The target was [ribosomal protein bS18]-alanine N-acetyltransferase from Sulfurimonas lithotrophica.

Target sequence: MIIKKAQKTDVKALVKLENETFSDANFPLSRESFYYHIKRNLLLVVYDDKFELLGYALALIHRKKAKLYSLCIQKSYRGSGIAKKLMEQLFYSLNQLNFKIIILEVRQDNYGAINFYKKLGFKQLAISLSFYKDGSNALIMERKIVN

Starting minibinder sequence: QTKEVEIVFFFEVDRLIDLLPRSKNKEVKEAVKKLDKILDEADENDGYVSEEDYKTLLYLYETVLKPEI

Computed backbone of the complex, before any changes:
């Protein structure tokens, strides 16, 4: 299992995973969005020993606080500890970039994701009503990076 | 004087900035650039921006960005 910064050569696999994971109604990231984020932000990819893309994490780093924009794990590998390892590498990379805080938004009814983020040290900061297109609320969470 | 950009409003505007950077509309592209700078100011100053920048934020959000969705 290899975790690395994404390069342009990873974009074909990223687009495939994104479209397999999210329906058109959920506005999957486009090919051009992945190229943009590789250049401007922090995009980490994880591959297995057979060079299959298992997932990615995208953190926006153009502001003082980092923002976890997307965390995507291939469906058949969810619950296997890959997301935790990917996030730990993301925190390490953000620390090397001198970020002190990371923020995220998550559906309030996504109890599994909320519990996962809490175990990683995220804490509730606020609730945004009707944040998502379907009227669902978002929980806004924050974590200190480092010590 | 300064005004607070409340955290929920900050994230709403920031999400639109993230969705619209590739707009072919010149007015939208310019608004995104201005709003991005204002949100940087807020981010650096615990949510506070100048009164002038806050008025600009509301104007561009309501008249340029919000209609694009």
């Amino acid at each position: 299992m290899i975790i690395k910064k994404a390069q342009k050569t990873d974009v074909k696999a990223l687009v495939k995973l994104e479209n397999e994971t999210f329906s058109d109604a959920n506005f999957p990231l486009s090919r051009e969005s992945f190229y943009y984020h590789i250049k401007r932000n922090l995009l980490l990819v994880v591959y297995d020993d057979k060079f299959e893309l298992l997932g990615y994490a995208l953190a926006l780093i153009h502001r003082k606080k980092a923002k976890l924009y997307s965390l995507c794990i291939q469906k058949s590998y969810r619950g296997s500890g890959i997301a935790k390892k990917l996030m730990e590498q993301l925190f390490y990379s953000l620390n090397q970039l001198n970020f002190k805080i990371i923020i995220l938004e998550v559906r309030q009814d996504n109890y599994g994701a909320i519990n996962f983020y809490k175990k990683l040290g995220f804490k509730q900061l606020a609730i945004s009503l009707s944040f998502y297109k379907d009227g669902s609320n978002a929980l806004i969470m924050e974590r200190k990076i480092v010590n | 004087q300064t005004k607070e950009v409340e955290i929920v409003f900050f994230f709403e505007v920031d999400r639109l900035i993230d969705l619209l950077p590739r707009s072919k509309n010149k007015e939208v592209k310019e608004a995104v650039k201005k709003l991005d700078k204002i949100l940087d100011e807020a981010d650096e100053n615990d949510g506070y921006v100048s009164e002038e920048d806050y008025k600009t934020l509301l104007y561009l959000y309501e008249t340029v960005l919000k209609p694009e969705i």

All structures described here were modeled, and every binding outcome is a prediction from those models rather than a measurement.

## Round 1: positions 39 and 44

In this binder, replacing Leu39 with Phe and Glu44 with Asp reduced predicted binding. In the binder's second helix, Leu39 had rested against the target's Arg63, while Glu44 only grazed its Lys64. The variant could not be placed reliably, so the cause remained unclear, and the starting sequence stayed as the working design.

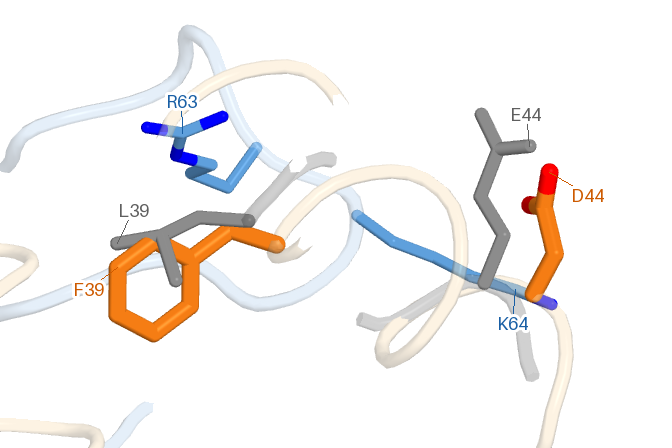
Leu39 to Phe and Glu44 to Asp near the target's Arg63 and Lys64, with old side chains gray, new ones orange and target residues blue. Dashes in these pictures mark polar contacts in a single prediction; a bond that most other predictions lack is treated as absent in the text.

## Round 2: positions 22 and 43

Binding-wise, the variant with Arg22 to Lys and Asp43 to Glu was predicted to be essentially unchanged. Arg22, in a loop, had brushed the target's Glu32, and Asp43 had hydrogen-bonded to the backbone of the target's Lys64. Both replacements preserved charge, which may explain the tie, although the variant's placement was uncertain. Neither was kept.

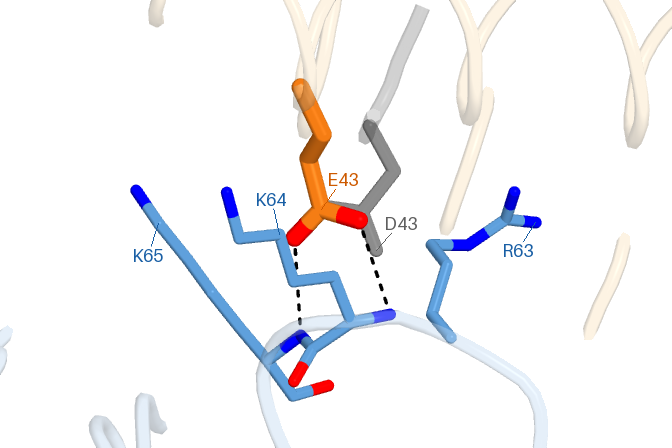
Asp43 to Glu beside the target's Arg63, Lys64 and Lys65.

## Round 3: positions 11 and 15

Against the working design, Phe11 to Tyr with Arg15 to His gave a better predicted binder. Both sites lay in the first helix. Tyr11 kept the ring's nonpolar contact with the target's Ile103 and Ile140 and added a hydrogen bond to its Lys65. His15, like the arginine, lay against the target's Phe131. Adding a polar group without losing packing may have helped, though neither replacement was tested alone. Both were kept.

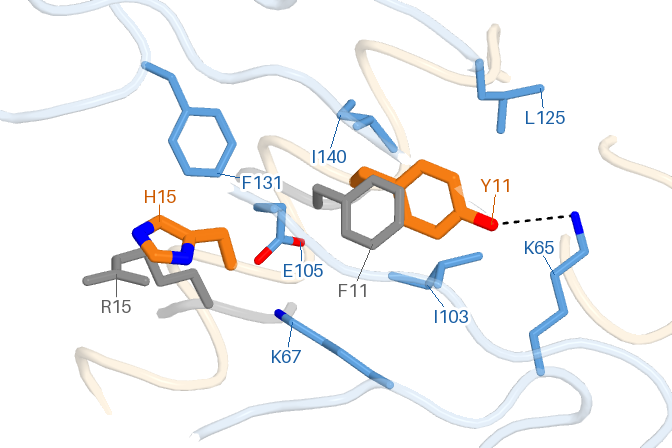
Phe11 to Tyr and Arg15 to His among the target's Lys65, Ile103, Phe131 and Ile140.

## Round 4: position 19

The next change, Leu19 to Tyr, was judged strongly destabilizing for modeled binding. Leu19, in the first helix, had made only glancing contact with the target's Tyr69. That contact could not explain so large a loss, and no dependable arrangement emerged for the variant. Leucine stayed.

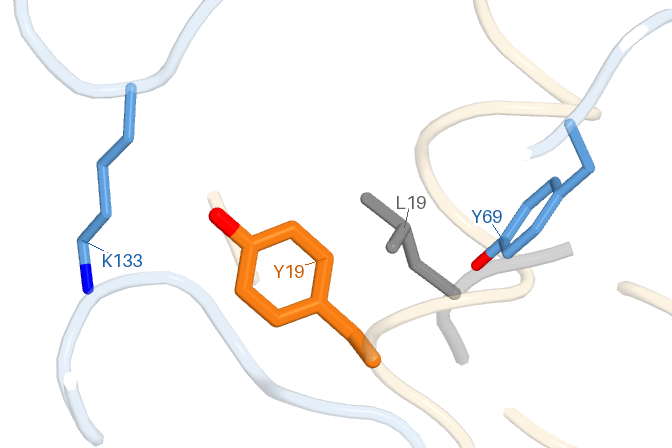
Leu19 to Tyr, overlaid on the earlier design's pose, near the target's Tyr69 and Lys133.

## Round 5: positions 39 and 40

Leu39 to Phe together with Asp40 to Asn sharply reduced predicted binding. Both original residues had engaged the target's Arg63, the leucine by packing and the aspartate through a salt bridge. Neutral asparagine cannot supply that charge pairing, but Phe39 had also appeared in an earlier losing pair. With no trustworthy model to separate their effects, both were dropped.

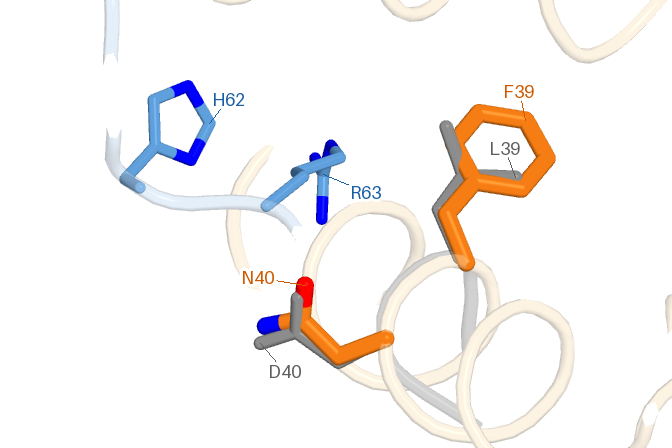
Asp40 to Asn and Leu39 to Phe, overlaid on the earlier design's pose, by the target's His62 and Arg63.

## Round 6: positions 10 and 18

The variant carrying Phe10 to Tyr and Asp18 to Asn was impaired in predicted binding. Phe10 had scarcely reached the target's Arg63, whereas Asp18 had contacted its Leu60 and Tyr69 and formed a salt bridge with its Lys67. Losing that bridge may have mattered in this setting, but the variant's position was unresolved. It was set aside.

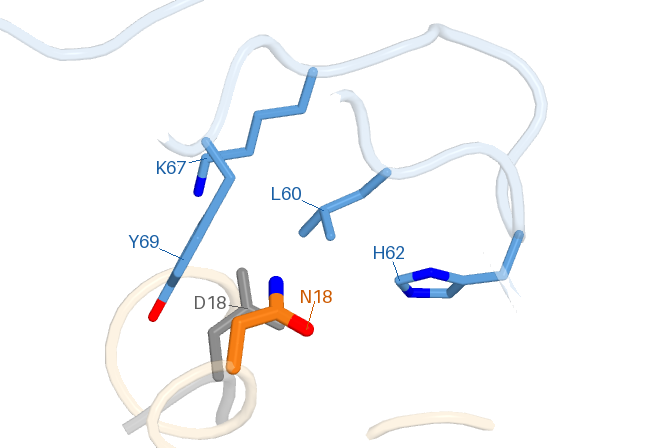
Asp18 to Asn near the target's Leu60, Lys67 and Tyr69.

## Round 7: positions 36 and 43

Relative to the working design, Asp36 to Phe with Asp43 to Tyr left a far poorer predicted binder. Asp36 had paired with the target's Arg63, and Asp43 with the backbone of its Lys64. Exchanging small acids for bulky rings probably suited this basic loop badly, though no reliable model showed how. Both aspartates stayed.

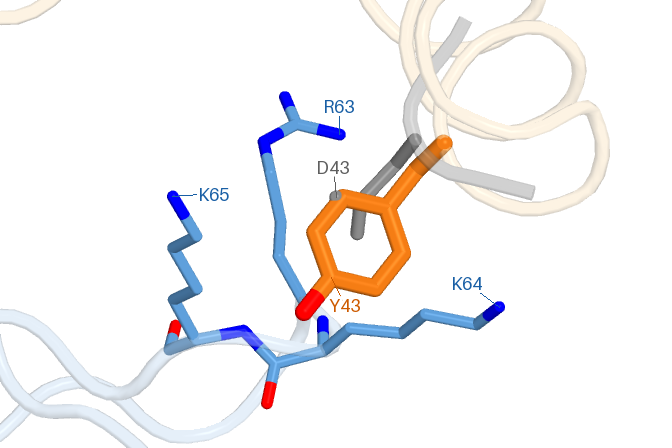
Asp43 to Tyr, overlaid on the earlier design's pose, beside the target's Arg63, Lys64 and Lys65.

## Round 8: positions 8 and 12

For Val8 to Ala with Glu12 to Lys, the computed verdict was stabilizing for binding. Ala8 still touched the target's Ser128 and gained a backbone hydrogen bond to it. Lys12 retained contact with the target's Phe131 and donated a hydrogen bond to the backbone of its Leu129, something a charged glutamate cannot do. These gains apparently outweighed the loss of Tyr11's bond to the target's Lys65. Both replacements were carried forward.

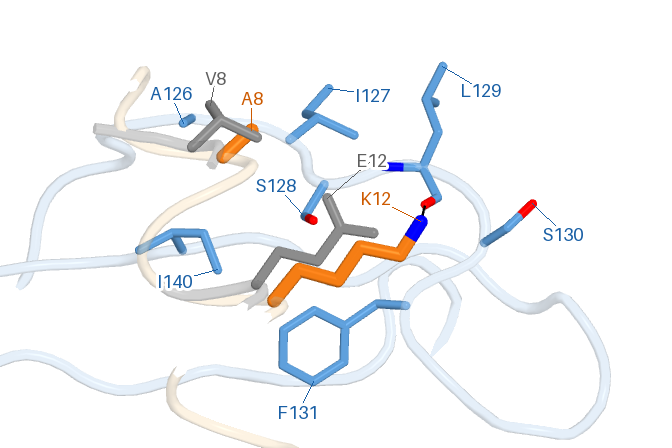
Glu12 to Lys and Val8 to Ala along the target's Ser128, Leu129 and Phe131.

## Round 9: position 69

In this binder, Ile69 to Leu did not appreciably alter predicted binding. Either side chain at the binder's C-terminus merely skimmed the target's Lys133, so swapping nonpolar isomers presumably had little to disturb. Isoleucine was retained.

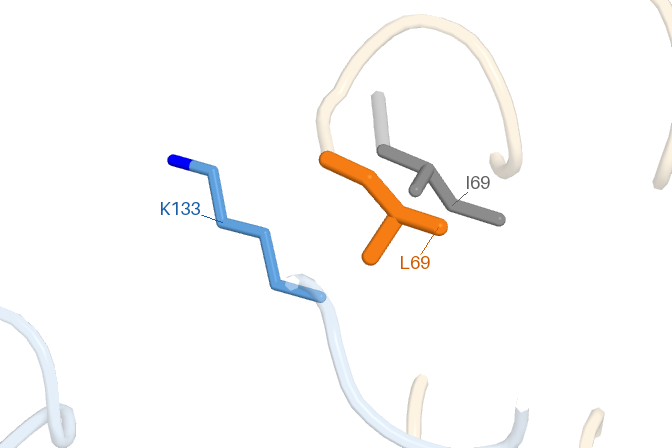
Ile69 to Leu near the target's Lys133.

## Round 10: positions 14 and 36

Modeled binding was impaired in the variant with Asp14 to Leu and Asp36 to Glu. Leu14 escaped an unfavorable approach to the target's Glu105 but gave up salt bridges to its Arg63 and Lys67. Glu36 kept its bridge to that arginine but lost a backbone hydrogen bond, and the binder's Leu39 and Asp40 let go of it too. A new bridge from the binder's Asp18 apparently could not compensate, and the pair was rejected.

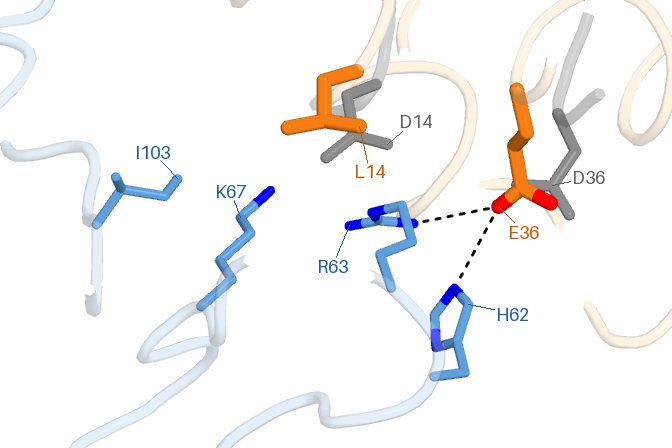
Asp14 to Leu and Asp36 to Glu around the target's Arg63 and Lys67.

## Round 11: position 68

Compared with the working design, Glu68 to Ala produced a better predicted binder. Neither residue at this third-helix position touched the target consistently, so the contacts did not explain the gain. Ala68 was adopted.

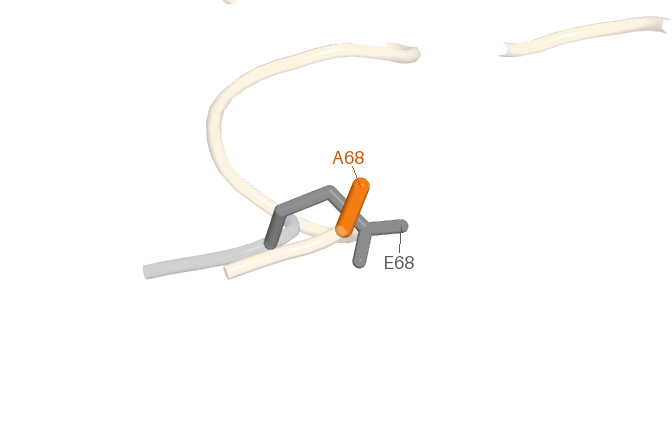
Glu68 to Ala, with no target residue close enough to be drawn.

## Round 12: positions 14, 18 and 19

Three replacements, Asp14 to Glu, Asp18 to Glu and Leu19 to Tyr, were together computed to stabilize binding. Glu14 kept its salt bridges, reached the target's Leu60 and was no longer close to its Glu105. Glu18 traded its bridge to the target's Lys67 for hydrogen bonds with His37 and His62 of the target. Tyr19 settled against the target's Phe27 and Pro28 and hydrogen-bonded with its Tyr69 and Lys133.

All three were kept. Because Tyr19 alone had fared so badly in round 4, its effect seemed to depend on context, perhaps the longer acids nearby or the replacements adopted since.

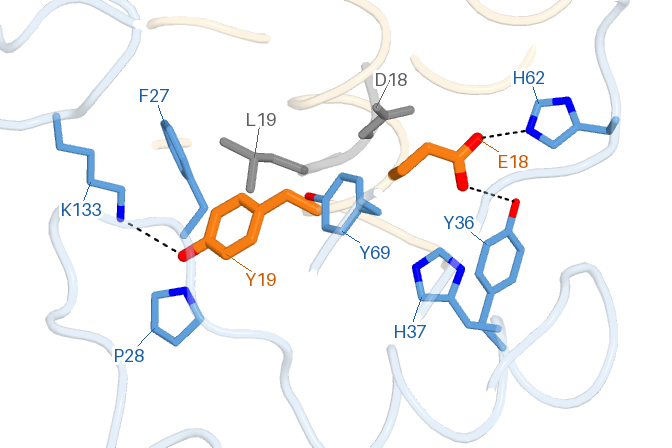
Asp18 to Glu and Leu19 to Tyr among the target's Phe27, His37, His62, Tyr69 and Lys133.

## Round 13: positions 12 and 39

Introducing Lys12 to Ile and Leu39 to Trp greatly reduced predicted binding. Isoleucine could not reproduce the lysine's hydrogen bond to the target backbone, here at Ser130, and tryptophan put another large ring where leucine had met the target's Arg63. Either could have been responsible, since the complex could not be modeled convincingly. Neither was kept.

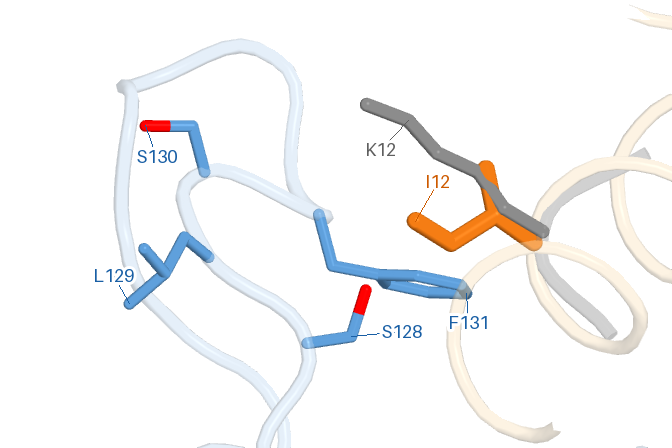
Lys12 to Ile near the target's Leu129, Ser130 and Phe131.

## Round 14: position 43

In terms of predicted binding, the Asp43 to Asn variant was impaired. Asparagine still lay against the target's Arg63 and Lys64 but lost the hydrogen bond to the latter's backbone. Since the two side chains are similar in size, this single replacement suggested that the carboxylate itself mattered. Asp43 stayed.

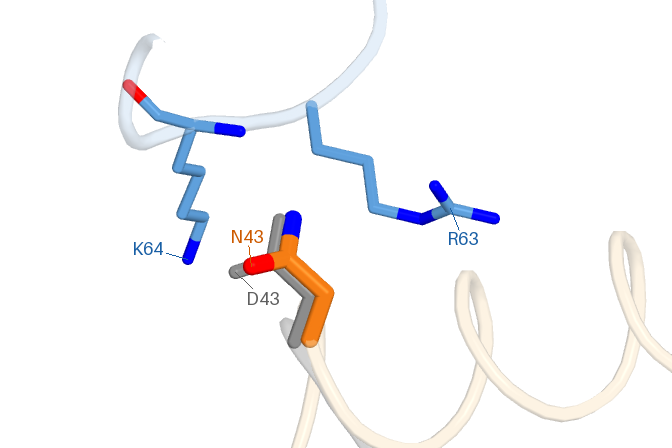
Asp43 to Asn beside the target's Arg63 and Lys64.

## Round 15: positions 18 and 19

Against the working design, Glu18 to Asp with Tyr19 to Ile made a poorer predicted binder. The shorter acid regained the bridge to the target's Lys67 but lost its His37 and His62. Ile19 touched the target's Phe27 and Tyr69 without the tyrosine's hydrogen bonds. The binder's Tyr11 and His15 also lost backbone bonds, suggesting that the first helix sat less well. The pair was discarded.

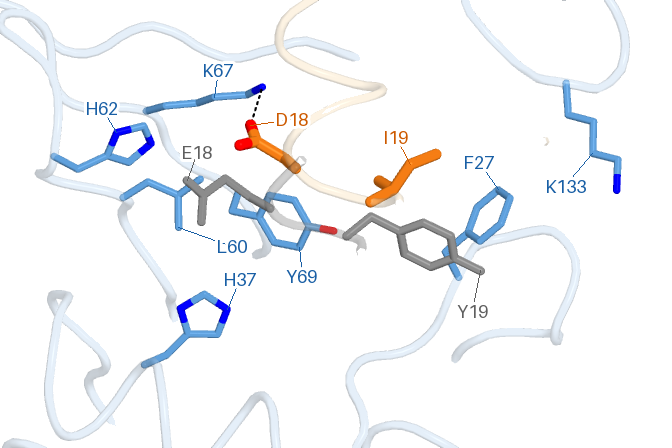
Glu18 to Asp and Tyr19 to Ile near the target's Phe27, His37, Lys67 and Tyr69.

## Round 16: positions 21 and 69

Pro21 to Trp with Ile69 to Glu was predicted to be strongly destabilizing for binding. Trp21, like proline, met only the target's Tyr36. The binder's Ile69 had by now come to rest on the target's Phe27, whereas glutamate contacted its Lys133 instead. Bonds from the binder's His15 and Glu18 also disappeared. Lost nonpolar contact or added bulk may have been responsible, and neither replacement was retained.

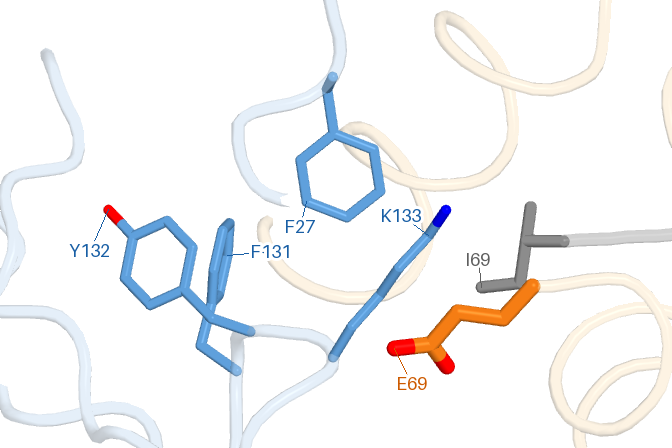
Ile69 to Glu near the target's Phe27 and Lys133.

## Round 17: positions 18 and 22

In this binder, Glu18 to His with Arg22 to Val boosted predicted binding. His18 preserved the glutamate's contacts and fitted more closely against the target's His62. Arg22 had touched only the target's Tyr36, while the compact valine also nestled against Glu32 and Ser33 of the same helix. The closer fit apparently outweighed losses elsewhere, including Glu14's bridge to the target's Lys67. Both were kept.

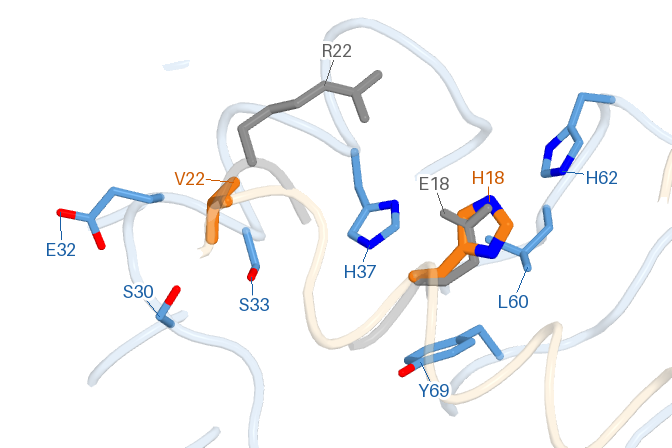
Glu18 to His and Arg22 to Val near the target's Glu32, Ser33, His37 and His62.

## Round 18: position 12

The Lys12 to Ala variant was impaired in modeled binding. Alanine still touched the target's Phe131 and made a backbone hydrogen bond to its Glu105, but lost the bond to the backbone of its Leu129. The lysine's reach and terminal amine therefore seemed useful, and it stayed.

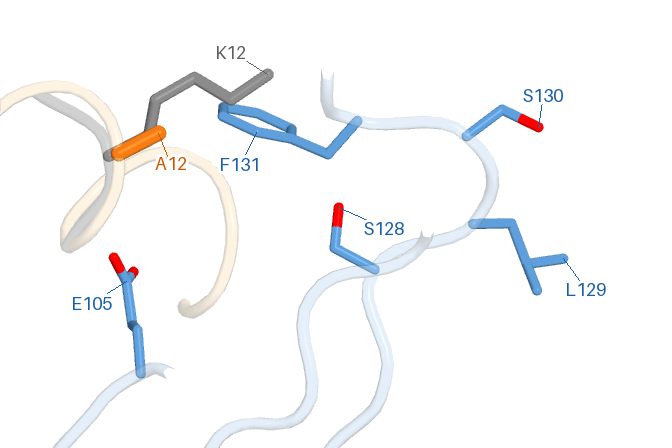
Lys12 to Ala near the target's Glu105, Leu129 and Phe131.

## Round 19: positions 18 and 21

Compared with the working design, His18 to Glu with Pro21 to Ala yielded a better predicted binder. Glu18 lost the histidine's hydrogen bonds but still lay against the target's His37, Leu60 and Tyr69, and Ala21 kept contact with its Tyr36. The binder's Glu14 recovered its bridge to the target's Lys67. That recovery, or alanine's greater suitability for a helix, may have helped. Both replacements were kept.

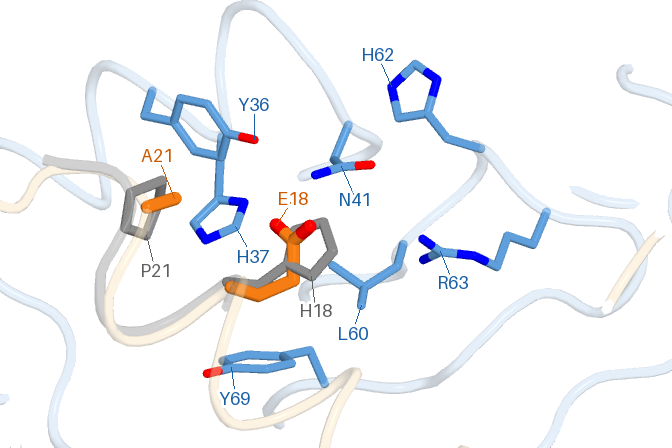
His18 to Glu and Pro21 to Ala near the target's Tyr36, His37, Leu60 and Tyr69.

## The resulting design

The round 19 design was the best overall, predicted to bind far better than the starting sequence and with a confidently modeled interface.

Final sequence: QTKEVEIAFFYKVEHLIEYLAVSKNKEVKEAVKKLDKILDEADENDGYVSEEDYKTLLYLYETVLKPAI

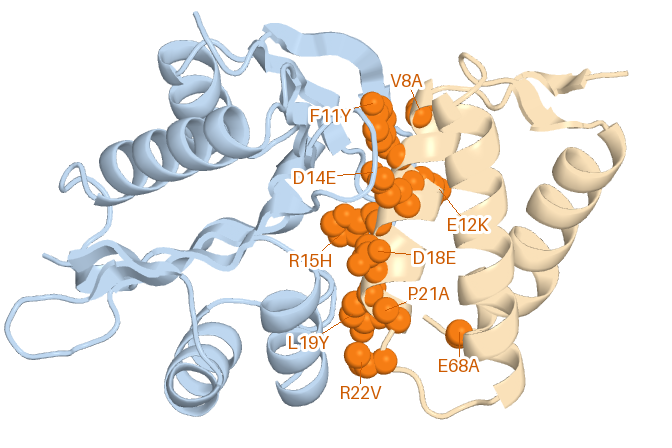
The whole final complex, with the target pale blue, the binder pale orange and side chains that differ from the start as orange spheres.

The predictions favored acids facing the target's basic stretch from Arg63 to Lys67: glutamate at binder position 14 and aspartates at 36, 40 and 43, with Leu39 alongside Arg63. Along the first helix, they favored a small residue at 8, an aromatic ring at 11 against the target's Ile103 and Ile140, and lysine at 12 reaching the target backbone. His15 and Tyr19 met the target's aromatic residues, although Tyr19 was favorable only with the later neighbors. Position 18 accommodated glutamate or histidine, both able to reach the target's His37. Compact Ala21 and Val22 suited the surface around the target's Tyr36, and Ala68 was favored for reasons unseen.

The predictions argued against neutralizing the interface acids, shortening Lys12, placing large rings at binder positions 21, 36, 39 or 43, and putting an acid at 69. Of these warnings, only those for Lys12 and Asp43 to Asn rested on single replacements; the others came from pairs and were less certain.